# Substitutions in a nanobody against a Clostridiales N-acetyltransferase

The target, an N-acetyltransferase from a Clostridiales bacterium, possibly a single domain: MPGRVSSLRGLYIGYTIDTSNKKKEGNRLEILFDKNRFYAGDNKARPLAQITFTKPNDGLIVVDHTFTDPSLRGQGIARKLVEKVADHARQEGLKVGATCSYALKVLQEEQFNDIFQA

The starting nanobody, numbered sequentially rather than by an antibody scheme: QVKLEESGGGSVQAGGSLRLSCAASGHISSDARMGWFRQVPGKEREGVARISRSSGSTWYADSVRDRFTISQDNAKNTVYLQMNSLKLEDTAIYYCTLVQTIDPRLNKVERVWGQGTQVTVSS

The site centred on a target helix ending at Arg90, Gln91 and Glu92, followed by Gly93 and a strand bearing Lys95. Nearby lay the target's Asp58, Gly59 and Leu60, and its C-terminal loop with Asp114 and Gln117. All structures and binding effects here are model predictions, and experiments might show otherwise.

Each variant was made from the baseline, the best design up to that point.

## CDR3 and CDR1 along the target's loops

R111G was predicted to rank far below the baseline. In CDR3, Arg111 had lain against target Asp58, Gly59 and Gly93 and hydrogen-bonded to the Glu92 and Gly93 backbone. The variant had no reliable pose, probably because glycine cannot reach those partners.

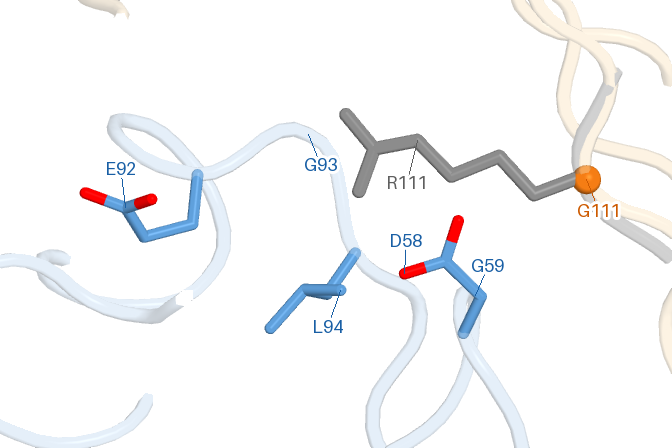
R111G overlaid on the earlier pose near Asp58, Glu92 and Gly93, with the old side chain gray, the new one orange and target residues blue. Throughout, dashed lines are the polar contacts of just the one model drawn; only those that persist from model to model count as bonds in the text.

With R33L in place, modelled engagement was worse, and the pose uncertain. Arg33 in CDR1 had hydrogen-bonded to the backbone of target Asp114. Leucine's side chain cannot do so, which may have mattered in this starting context.

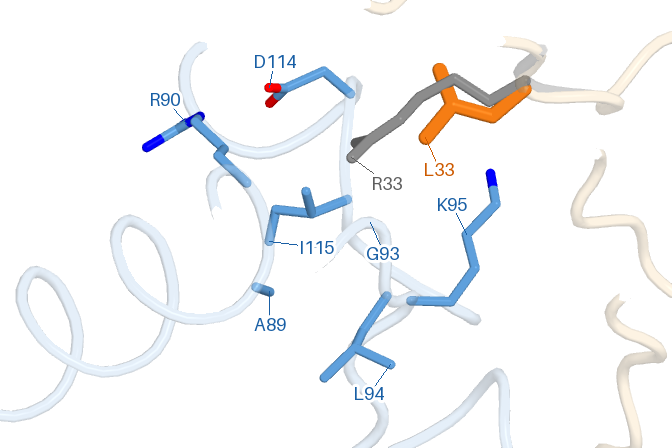
R33L overlaid on the earlier pose near target Lys95, Asp114 and Ile115.

For W59Y+V109S, predicted binding fell steeply, with no dependable pose. Trp59 in CDR2 had covered target Arg90 and Gln91, while Val109 in CDR3 had rested on Gly59 and Leu60. Both substitutions reduced nonpolar surface, but their effects could not be separated.

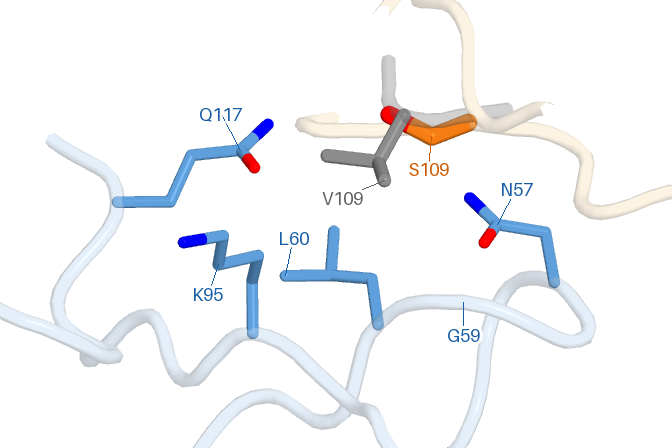
V109S near target Gly59, Leu60 and Lys95.

The T101K mutant was expected to bind far less avidly. Thr101 in CDR3 had hydrogen-bonded to target Gln117, and with lysine no clear pose emerged. A long, charged side chain may fit poorly at this close contact.

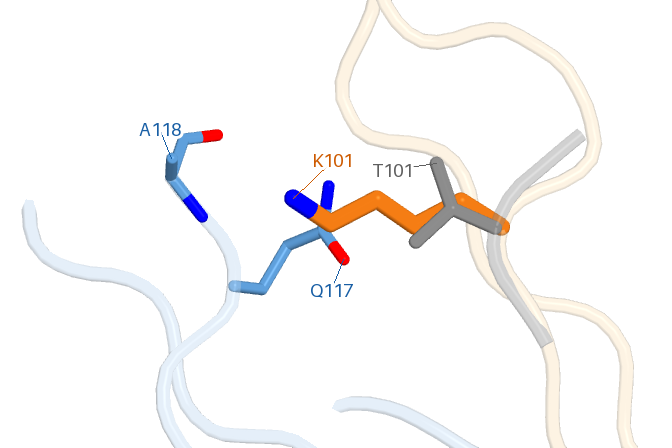
T101K overlaid on the earlier pose beside target Gln117 and Ala118.

R33T was computed to rank below the baseline, again without a settled pose. Threonine can donate a hydrogen bond, but was probably too short to replace arginine's link to the target's Asp114 backbone.

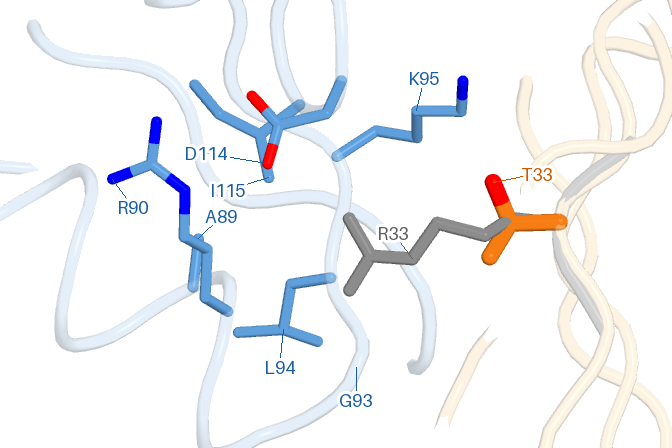
R33T overlaid on the earlier pose near target Lys95, Asp114 and Ile115.

With R111H, predicted engagement was worse and the pose unresolved. Histidine is shorter than arginine and mostly neutral, so it probably served the backbone of target Glu92 and Gly93 less well.

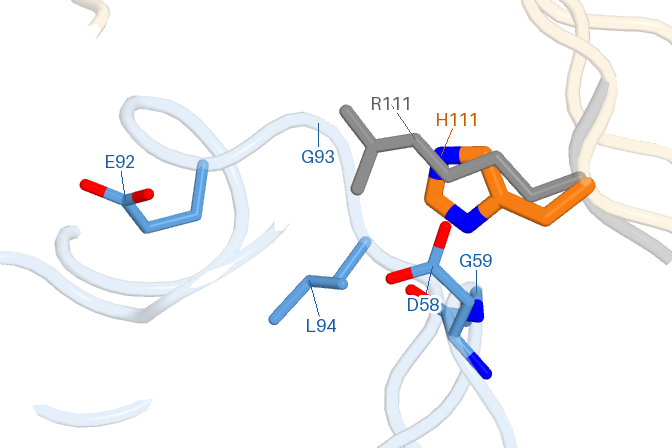
R111H overlaid on the earlier pose near target Asp58, Glu92 and Gly93.

## CDR2 at the helix end

For R50N, predicted binding improved, and this variant became the baseline. Arg50 in CDR2 had hydrogen-bonded to the backbone of target Arg90 and Gln91 and touched Gly93; Asn50 kept only the Arg90 bond. Elsewhere, binder Arg33 gained a salt bridge to Asp114, Asp31 packed against Lys95 and Val99 against Gly59, while Arg111 lost its packing on Gly93. The compact, neutral amide may have let the surrounding loops sit better.

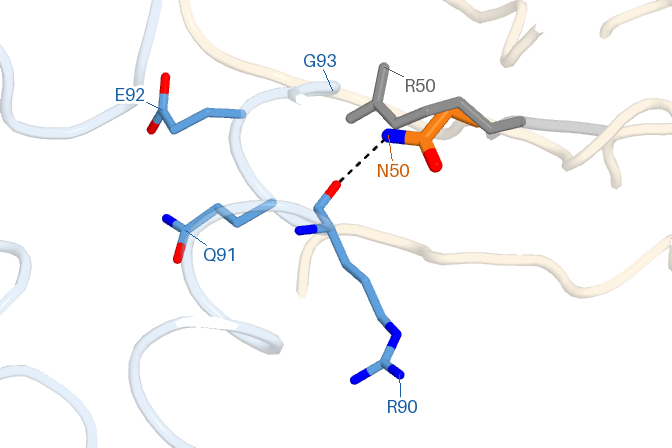
R50N beside target Arg90, Gln91 and Gly93.

## CDR3 across the strands and loops

The D103Y+V109I mutant was expected to bind far less avidly. CDR3 position 103 had no stable target contact with either residue. Ile109 kept valine's contacts and added target Gln117, but Lys95 lost its salt bridge to binder Asp31 and its packing with Asp31 and Val99. Those losses may explain the drop, though neither substitution was tested alone.

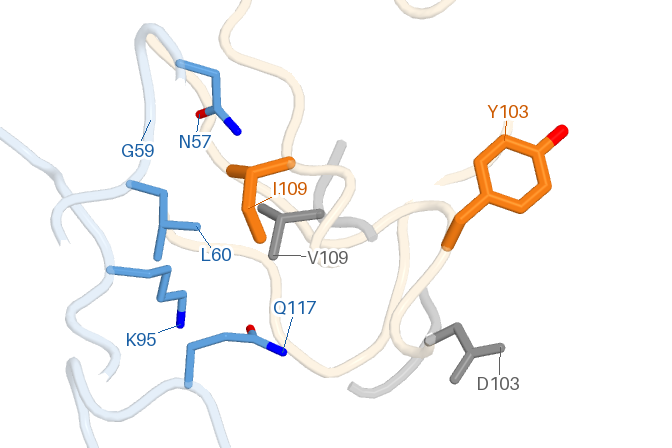
V109I and D103Y, with target Gly59, Leu60, Lys95 and Gln117.

R111M was predicted to rank far below the baseline, with no trustworthy pose. Methionine offers length but neither charge nor a donor group, suggesting that packing on target Asp58 could not make up for the bonds to Glu92 and Gly93.

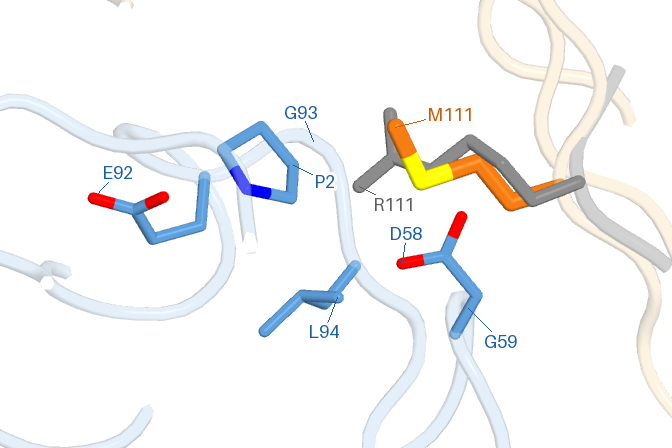
R111M overlaid on the earlier pose near target Asp58, Glu92 and Gly93.

With V109K, modelled engagement was worse and the pose shifted. Lys109 left target Leu60, packed against Asp58 and Gly59, and hydrogen-bonded to Asp58 and Gly93. Binder Asp31 lost its hold on Lys95, and Arg33 came close to the like-charged target Arg90. The new bonds apparently did not repay those costs.

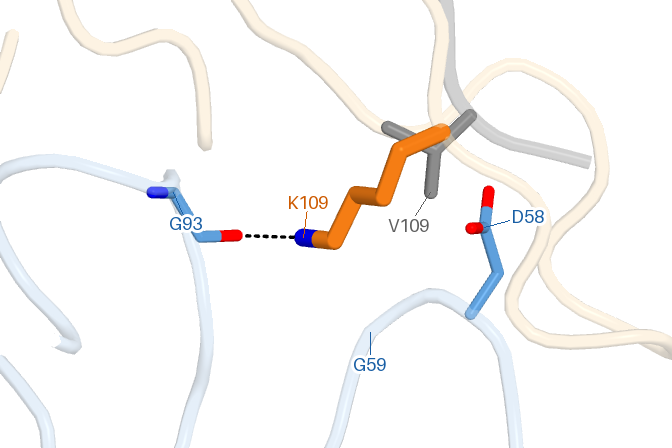
V109K near target Asp58, Gly59 and Gly93, with the old binder overlaid on the new pose.

For V99W+N107K, predicted binding dropped sharply and no firm pose remained. In CDR3, Val99 had touched target Gly59 and Lys95, and Asn107 had touched Leu60. Tryptophan may have crowded the interface, but its effect was not isolated.

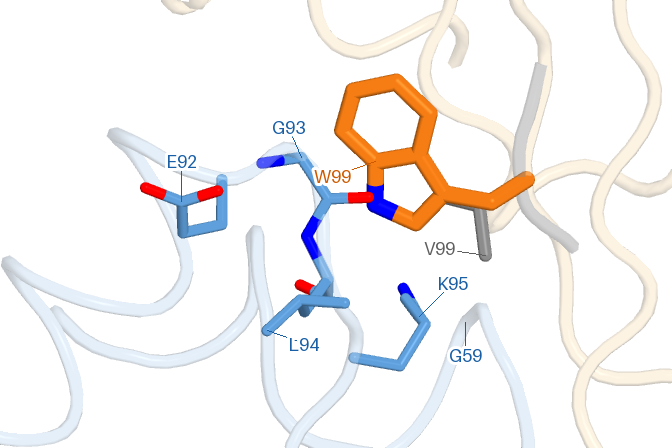
V99W overlaid on the earlier pose near target Gly59, Gly93 and Lys95.

The D103E+P104Y mutant was expected to bind far less avidly. Position 103 still had no lasting target contact. Pro104 had grazed target Gln117 and Ala118, and Tyr104 grazed only Ala118. These contacts did not explain the loss.

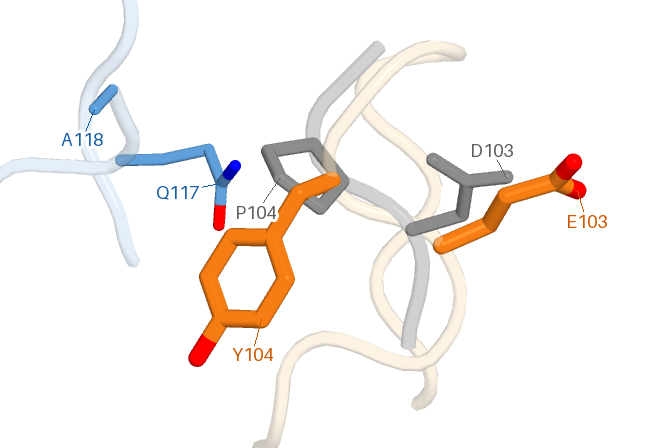
P104Y and D103E, with target Gln117 and Ala118.

P104T was computed to rank about level with the baseline and was not kept. Thr104 only brushed target Gln117, while binder Asn107 gained a hydrogen bond to that residue. Proline thus seemed dispensable at this edge.

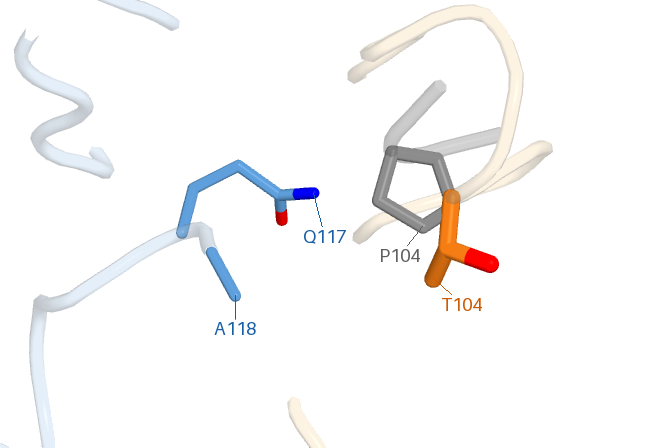
P104T beside target Gln117 and Ala118.

With R111K, predicted engagement was better, and the baseline became R50N+R111K. Lys111 kept arginine's packing on target Asp58 and its bonds to the Glu92 and Gly93 backbone, and added contact with Gly59. Binder Phe37 and Val99 gained packing on Gly93, although Trp113 lost its hydrogen bond to Asp58. Unlike glycine, histidine or methionine, lysine retained a long, positive donor, and its smaller tip may have fitted better.

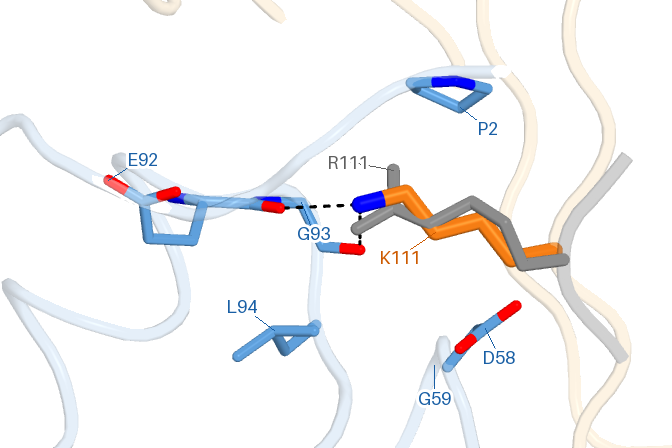
R111K near target Asp58, Gly59, Glu92 and Gly93.

## The three CDRs around the helix and strands

For N50D, predicted binding became far worse. Asn50 had hydrogen-bonded to the backbone of target Arg90, whereas Asp50 formed a salt bridge with target Arg46 in a different pose. Aspartate cannot donate to a backbone carbonyl as asparagine and arginine can, which probably undermined the original placement.

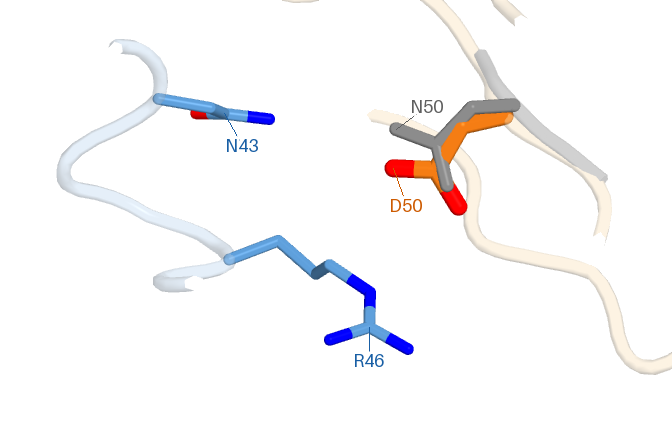
N50D near target Asn43 and Arg46, with the old binder overlaid on the new pose.

The T101R mutant was expected to bind less avidly. Thr101 had packed against target Gln117. In a different pose, Arg101 bonded to the Gly59 and Gly93 backbone and lay against Gly59 and Lys95. As with lysine, a long cation seemed ill suited to threonine's place.

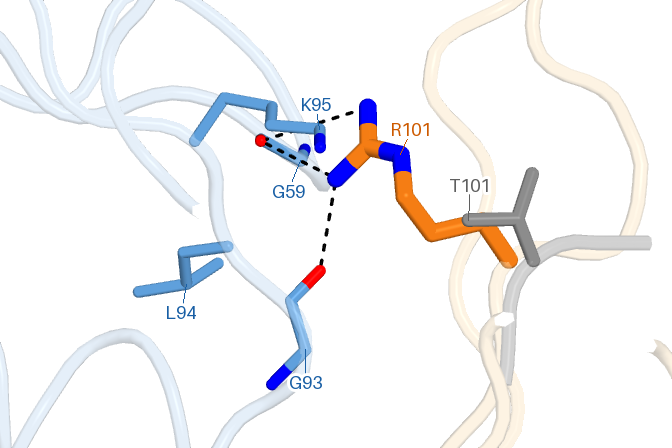
T101R near target Gly59, Gly93 and Lys95, with the old binder overlaid on the new pose.

R33L+N107R was predicted to rank above the baseline, and both substitutions were kept. Arg107 retained asparagine's contact with target Leu60, reached Val62 and hydrogen-bonded to Gln117. Leu33 gave up arginine's salt bridge to Asp114 and only skimmed the target from Leu94 and Lys95 to Asp114 and Ile115. Packing of binder Asp31 on Lys95 and Val99 on Gly93 was also lost. Arg107's reach may have outweighed these losses, but N107R was never tested alone, and R33L had been tested alone only in the starting design.

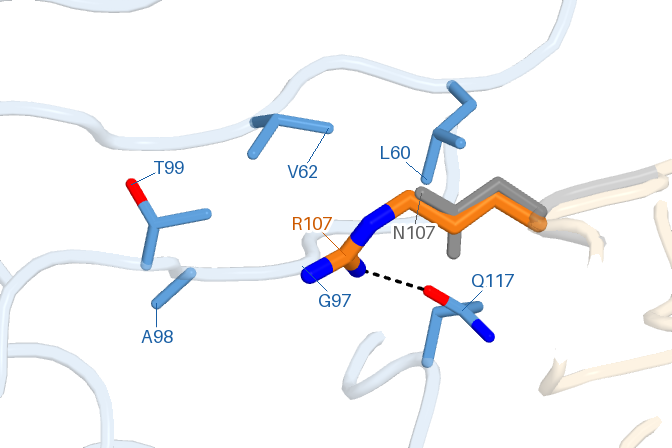
N107R near target Leu60, Val62 and Gln117.

## The assembled interface

The best design carried R33L+R50N+N107R+R111K and was predicted to bind far better than the start, in a confidently modelled pose.

Its sequence: QVKLEESGGGSVQAGGSLRLSCAASGHISSDALMGWFRQVPGKEREGVANISRSSGSTWYADSVRDRFTISQDNAKNTVYLQMNSLKLEDTAIYYCTLVQTIDPRLRKVEKVWGQGTQVTVSS

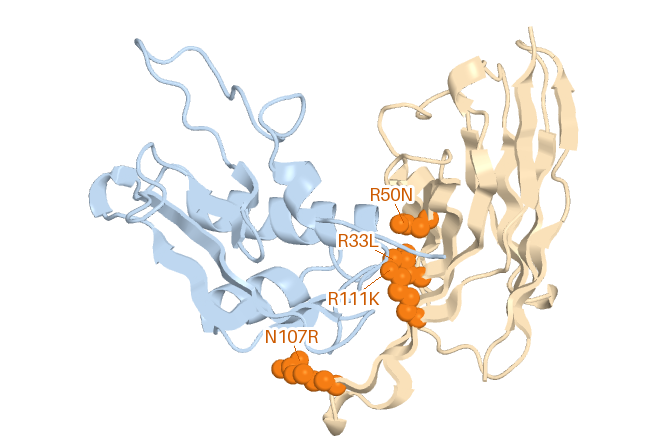
The final complex, with the target pale blue, the binder pale orange and side chains that differ from the start as orange spheres.

The predictions favored hydrogen-bond donors facing the target backbone at the helix end: a long, positive one at binder position 111, preferably lysine, for Glu92 and Gly93, and a compact, neutral asparagine at 50 for Arg90. Around them, Phe37 and Trp59 covered the helix end, Val99 and Val109 lay against target Gly59 and Lys95, and Asp31 paired its negative charge with Lys95. Small Thr101 suited target Gln117. Arg107 spanned Leu60, Val62 and Gln117, though it was favored only together with Leu33.

The predictions argued against glycine, histidine or methionine at 111, aspartate at 50, long cations at 101 and lysine at 109. They also cautioned against accepting new contacts at the cost of the established pose or the salt bridge to target Lys95.